Biochemist: The target is a response regulator receiver domain-containing protein from Sphingomonadaceae, and the binder is a nanobody.

Target sequence: MQGRKNSARGKATVLVVEDELFVRMIAVDAIEDAGYATIEAQDADQALILLEVHDEIDLVFTDIKMPGTIDGLGLALRVRERWPGLPLILTSGHLRQEDATVPASVPFLQKPYRAATLLAELARLLD

Starting nanobody: EVQVVESGGGLVQPGGSLRLSCAASGFSLSFSGAYMGWYRQAPGNQHERVAIIKGSKTYIYPDSVKGRFTISRDNAKNTGYLQMNSLKSEDTAVYYCAASPGLFLGSYYWGQGTQVTVSS

In silico complex, binder last:
């Protein structure tokens, strides 16, 4: 038997949900530079469709303020209900960590945030 | 105050060349992790990522511009460039420079754009 590596799972996949193209692309570049795969969505409705068809998604990183039928807080609630145990990270330029609408148990990154902070949260949550 | 200012757009015939400039102020493009990128928007279309430079690495995104467009940076002038050769009518758009000083994500500095028109 050859010295086989554990190949049961490749690199973790992050769903990046952000409506502003420039913000999304730079976040994606930083996440991919760190060795993760990414799937992109521009709003919560698209994110929900992608979650239904991509069982490889290991974490959802979402902006709160987005156009669409629901926002990123609404997305987080749907994810907690339908995919229990799937980690979430929220980000916002409008809300602060101490805002009463931000769940205390969900990691939150105030914009602008350090790339190192995002990557540390990804590592912590994805092991 | 952090700013980026684009220049170098104009009217050019198909097959011609233009060099766009992105002058940064308030931060250095040579900072570790700094991004500079070029994006474009034609009428009726969404913004399209064209090229990004980060450190010594460059990326050209649409297949239709590979081999024709080159992104570069002059640290002494704190200015990024997009060299556009063999221009085609499909390259007609407003071109925007976006930059991040590095280390921080979630926000960017970008200018008002420069028009490139490729027409005979």
């Amino acid at each position: 038997m050859q010295g086989r590596k554990n190949s049961a799972r490749g690199k973790a996949t992050v769903l990046v949900v952000e409506d502003e193209l420039f913000v999304r692309m730079i976040a994606v570049d930083a996440i991919e530079d760190a060795g993760y795969a990414t799937i992109e969505a521009q709003d919560a409705d698209q994110a929900l469709i992608l979650l239904e068809v991509h069982d490889e998604i290991d974490l959802v990183f979402t902006d709160i303020k987005m156009p669409g039928t629901i926002d990123g807080l609404g997305l987080a609630l749907r994810v907690r209900e339908r995919w229990p145990g799937l980690p979430l990270i929220l980000t916002s330029g409008h809300l602060r960590q101490e805002d009463a609408t931000v769940p205390a148990s969900v990691p939150f990154l105030q914009k602008p945030y350090r790339a190192a902070t995002l990557l540390a949260e990804l590592a912590r949550l994805l092991d | 105050e952090v700013q980026v200012v684009e220049s170098g757009g104009g009217l050019v015939q198909p097959g011609g060349s233009l060099r766009l400039s992105c002058a940064a102020s308030g931060f250095s493009l040579s900072f570790s992790g700094a991004y500079m990128g070029w994006y474009r928007q034609a009428p009726g279309n969404q913004h399209e990522r064209v090229a990004i430079i980060k450190g010594s690495k460059t990326y050209i995104y649409p297949d239709s511009v590979k081999g024709r467009f080159t992104i570069s940076r002059d640290n002494a002038k704190n200015t990024g460039y997009l060299q556009m050769n063999s221009l085609k009518s499909e390259d007609t758009a407003v071109y925007y420079c976006a930059a991040s000083p590095g280390l921080f994500l979630g926000s960017y500095y970008w200018g008002q754009g420069t028009q490139v028109t490729v027409s005979s």

Which site does the nanobody cover?

Structural biologist: It is modelled against a helical face of the target, including F22, V23, M25, I26 and D29, and a neighbouring stretch from P112 to A115. The site is largely hydrophobic, with some charged residues. Numbering runs sequentially along each chain, without an antibody scheme. All structures and binding effects here are computed, and it would take experiments to confirm them.

Biochemist: Each design is compared with the best so far, the reference. What does L103->D in the nanobody's CDR3 do?

Structural biologist: The predicted effect is positive, and this design becomes the reference. Leucine makes a backbone hydrogen bond to target A115. Aspartate keeps it and adds a salt bridge to target R114, while binder Y108 gains a hydrogen bond to target E20. A polar side chain plausibly suits this spot beside an arginine better than a greasy one.

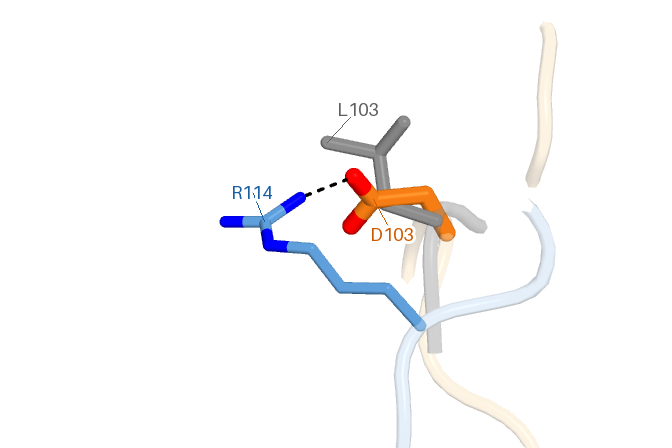
L103->D beside target R114, with the old side chain in gray, the new one in orange and the target residue in blue. These views use one predicted model apiece and draw its polar contacts as dashes; the text goes by what most predictions agree on, which may be fewer bonds.

Biochemist: What about G37->M in CDR1?

Structural biologist: Predicted affinity is essentially unchanged, so glycine stays. Methionine rests against target F22, which glycine only grazes, but the hydrogen bond from binder Y108 to target E20 disappears. The gain and loss may cancel.

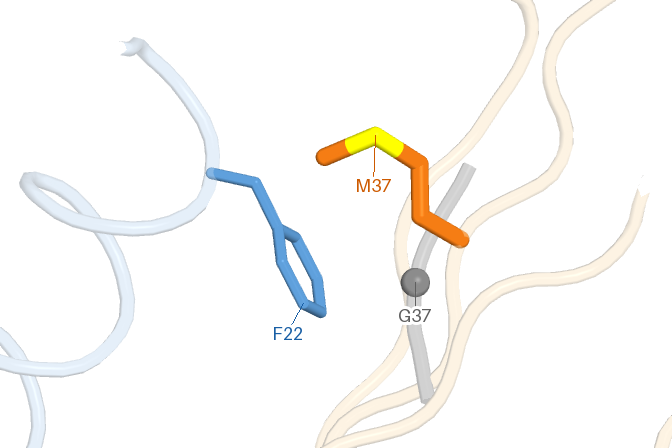
G37->M with target F22.

Biochemist: And M36->F, next door?

Structural biologist: It is about level with the reference and is not kept. Methionine brushes target F22, whereas phenylalanine has no lasting contact with the target, so the ring adds nothing visible to the interface.

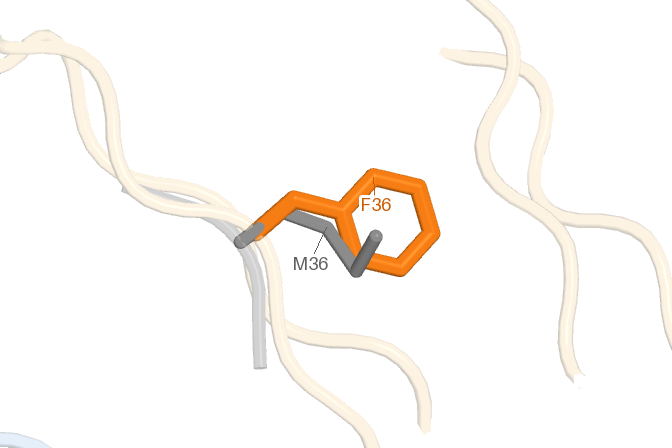
M36->F, with no target residue near enough to draw.

Biochemist: Back in CDR3, how does D103->Y fare?

Structural biologist: Predicted affinity is lower, and the reference keeps aspartate. The bond to target A115 survives, as a backbone interaction can, but the salt bridge to target R114 goes. Either the lost charge or the added bulk could be responsible.

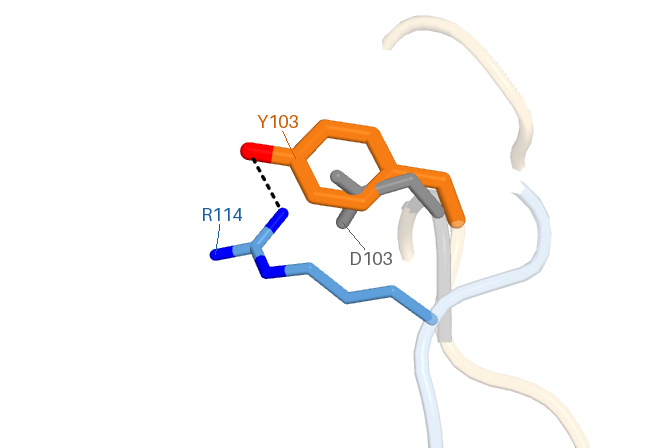
D103->Y with target R114.

Biochemist: What happens with M36->I in CDR1?

Structural biologist: This design is superior by the score and becomes the reference. Isoleucine gives up methionine's faint contact with target F22 and makes no stable one of its own. Elsewhere, binder K57 gains a salt bridge to target D29, and binder Y108 loses its hydrogen bond to target E20. The benefit may be indirect, perhaps through how the branched side chain seats the nearby loops.

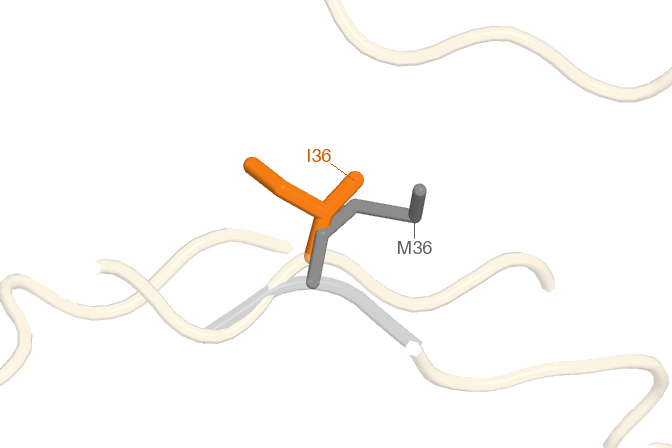
M36->I, with no target residue within drawing range.

Biochemist: How about K54->G/T58->K/Y108->L, spanning CDR2 and CDR3?

Structural biologist: Predicted affinity is higher, and all three edits enter the reference. In CDR2, K54 only skims target D29 and D33, and glycine has no persistent contact. Neither does position 58, before or after. In CDR3, leucine lies against target F22 and V23 as tyrosine does, and binder Y39 gains a hydrogen bond to target E20. Leucine may fit that hydrophobic patch more compactly, but this design cannot assign credit to one edit.

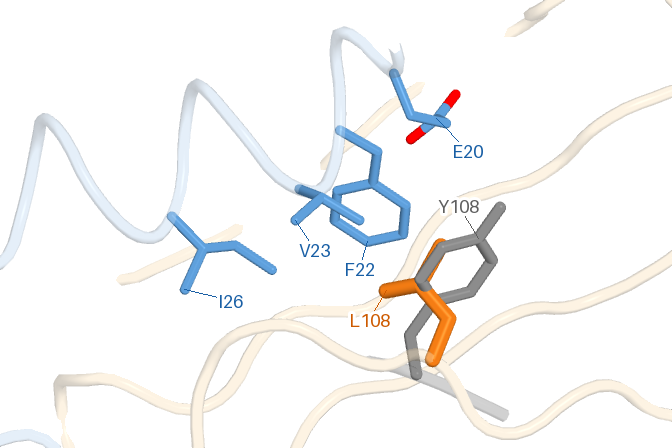
Y108->L with target E20, F22, V23 and I26.

Biochemist: What does L105->I do in CDR3?

Structural biologist: The predicted effect is neutral, so leucine remains. Both isomers touch target I26, Y113 and A115 and make a backbone hydrogen bond to Y113. Isoleucine also reaches target A27, and binder S107 meets target P112, yet these additions bring no clear advantage.

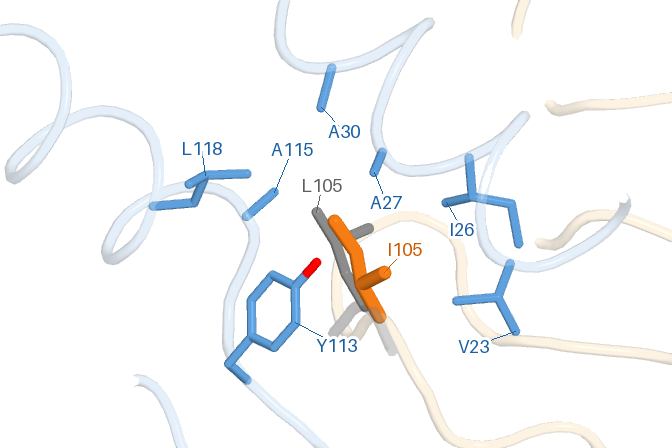
L105->I among target residues including I26, A27, Y113 and A115.

Biochemist: And K57->N in CDR2 with F104->M/L108->I in CDR3?

Structural biologist: The combination is inferior by the score and is dropped. Asparagine loses the salt bridge from K57 to target D29. Methionine keeps phenylalanine's contacts with target P112 and R114 and adds Y113, while isoleucine still covers target F22 and V23. Binder Y39 and A98 leave F22, although binder S100 meets it and S107 meets target P112. The lost charge pair is a plausible cost, but the edits are not separated.

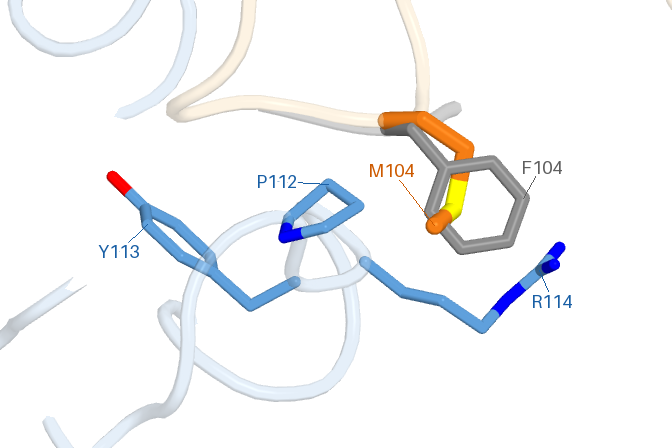
F104->M with target P112, Y113 and R114.

Biochemist: What comes of D103->S in CDR3?

Structural biologist: The predicted effect is positive, making this the new reference. Serine keeps the backbone bond to target A115 without the salt bridge to R114. Meanwhile, binder R49 pairs with target E20 and binder S100 settles against target I26, though binder A98 leaves target F22. The bridge to R114 is evidently dispensable. Taken with leucine and tyrosine, this suggests that position 103 prefers a small polar residue, charged or not.

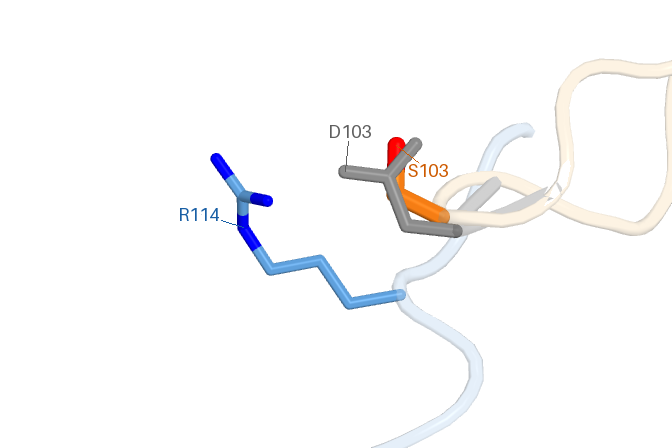
D103->S with target R114.

Biochemist: With serine in place, how does L105->I fare?

Structural biologist: Here predicted affinity is lower, and leucine stays. Isoleucine preserves leucine's contacts with target Y113 and A115 and adds I26 and A27. Binder S107 again meets target P112, but binder S100 loses target I26. Branching close to the backbone may shift the loop in a way that the earlier reference tolerates better than this one.

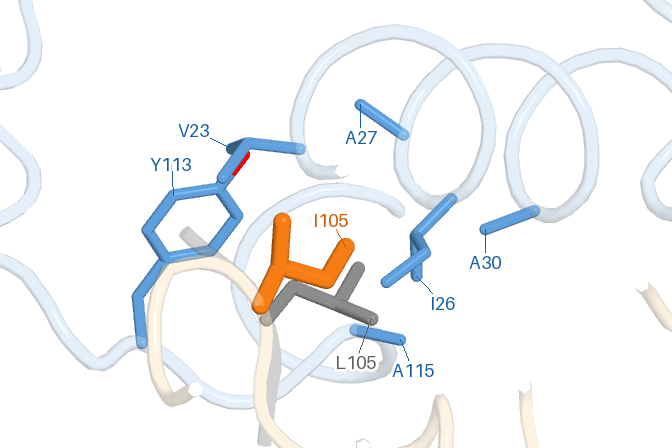
L105->I with target V23, I26, A27, A30, Y113 and A115.

Biochemist: What about S100->A/S103->D/L105->I, all in CDR3?

Structural biologist: The predicted effect is strongly negative, so the reference stands. Alanine hardly reaches target I26, where serine sits snugly. Aspartate keeps the backbone bond to target A115 but forms no salt bridge this time, and isoleucine again adds target I26 and A27. In the binder's framework, Y39 loses target F22 and R49 loses its bridge to target E20. The disturbance seems to spread beyond the loop, though each edit's share is unclear.

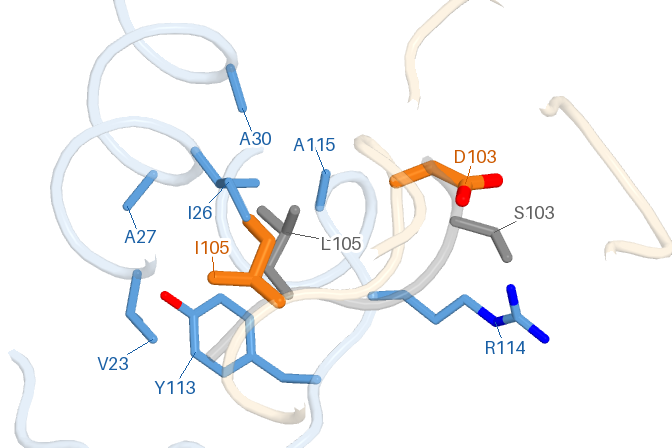
S103->D/L105->I with target residues including I26, A27, Y113, R114 and A115.

Biochemist: Suppose L108->Y restores the starting residue in CDR3?

Structural biologist: Predicted affinity is much lower, and leucine is retained. Either residue lies against target F22 and V23. With tyrosine, binder L105 gains target I26, but binder Y39 loses its hydrogen bond to target E20. This edit isolates position 108 and supports a contribution from leucine in the earlier triple edit. The larger ring may crowd the area around E20 and keep Y39 from bonding.

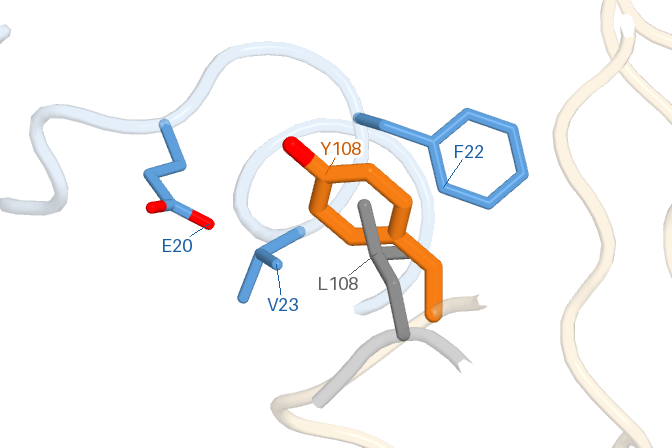
L108->Y with target E20, F22 and V23.

Biochemist: How does Y35->F/G37->H/L105->V turn out, across CDR1 and CDR3?

Structural biologist: It is far inferior by the score and is discarded. In the reference, Y35 covers target F22, M25 and I26 and hydrogen-bonds to D29, G37 grazes target F22, and L105 holds target Y113 and A115. The edited nanobody cannot be placed reliably on the target, so its contacts are unknown. Phenylalanine lacks the bonding hydroxyl, histidine adds bulk and valine is shorter than leucine, and any of these could matter.

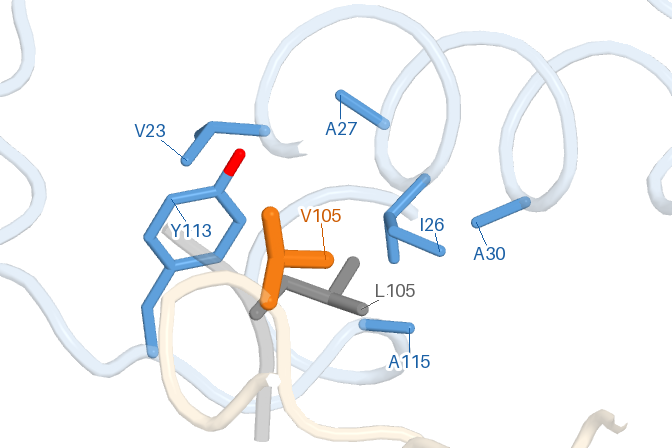
L105->V with target residues including I26, Y113 and A115.

Biochemist: And I52->L/Y61->M/L105->M, across CDR2 and CDR3?

Structural biologist: The predicted effect is negative, leaving the reference unchanged. Position 52 keeps target F22 and M25, and M61 nestles against target L21, which tyrosine scarcely meets. M105 keeps leucine's contacts and extends to target I26, A27 and A30. These contacts do not explain the decline, and they show that touching more of the target need not improve a design.

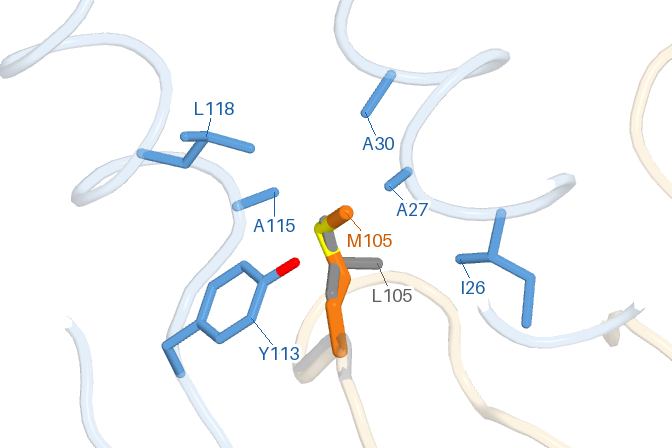
L105->M with target I26, A27, A30, Y113, A115 and L118.

Biochemist: What is the effect of F104->Q in CDR3?

Structural biologist: Predicted affinity is lower, so phenylalanine stays. Its ring lies against target P112 and R114, whereas glutamine retains only P112. Binder S103 also loses its backbone bond to target A115, while binder Y39 and I60 gain packing with target E20 and M25, respectively. A broad hydrophobic side chain probably suits the proline ring and arginine's long side chain, steadying the adjacent backbone.

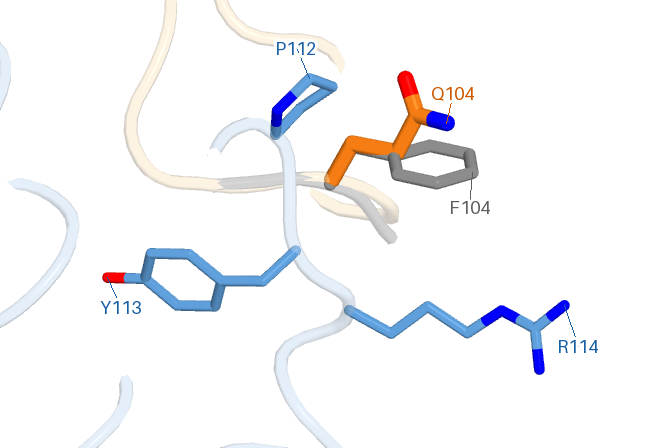
F104->Q with target P112, Y113 and R114.

Biochemist: What about Y59->F in CDR2?

Structural biologist: That design is inferior by the score and is not adopted. Tyrosine leans on target M25, but phenylalanine finds no stable contact. Binder S100 loses target I26 and binder F104 loses target P112, although binder A98 regains target F22. The hydroxyl may help orient the ring, though no hydrogen bond from it to the target is seen.

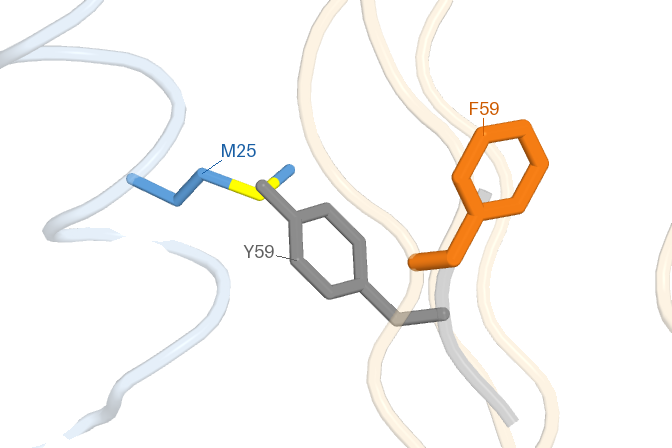
Y59->F with target M25.

Biochemist: Which design is best overall?

Structural biologist: The one carrying M36->I/K54->G/T58->K/L103->S/Y108->L. It is far superior to the start by the score, and its interface is predicted with moderate confidence.

Final nanobody: EVQVVESGGGLVQPGGSLRLSCAASGFSLSFSGAYIGWYRQAPGNQHERVAIIGGSKKYIYPDSVKGRFTISRDNAKNTGYLQMNSLKSEDTAVYYCAASPGSFLGSLYWGQGTQVTVSS

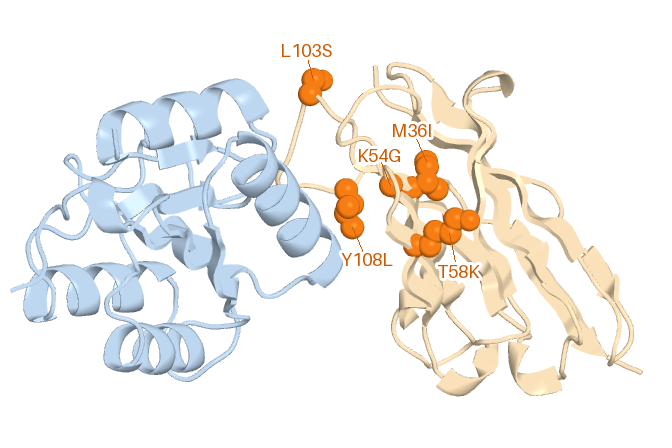
The whole final complex, with the target in pale blue, the binder in pale orange and side chains that differ from the start as orange spheres.

Biochemist: So what does this target want from a binder?

Structural biologist: The predictions favor hydrophobic cover for the target helix, with polar partners for the acidic residues beside it. Binder Y35, Y39, I52, Y59, S100 and L108 cover target F22, V23, M25 and I26. Binder Y39 and R49 offer a hydroxyl and a positive charge to target E20, and binder Y35 and K57 do the same for target D29.

In CDR3, the predictions favor backbone hydrogen bonds from positions 103 and 105 to target A115 and Y113, with a small polar residue at 103, phenylalanine at 104 and leucine at 105. Isoleucine is favored at binder position 36, apparently indirectly.

They disfavor tyrosine at binder position 108 in particular, as well as bulk at 103, glutamine at 104 and removal of the hydroxyl at 59. Isoleucine at 105 adds contacts but no predicted affinity, so an edit is best judged by what it does to the whole interface.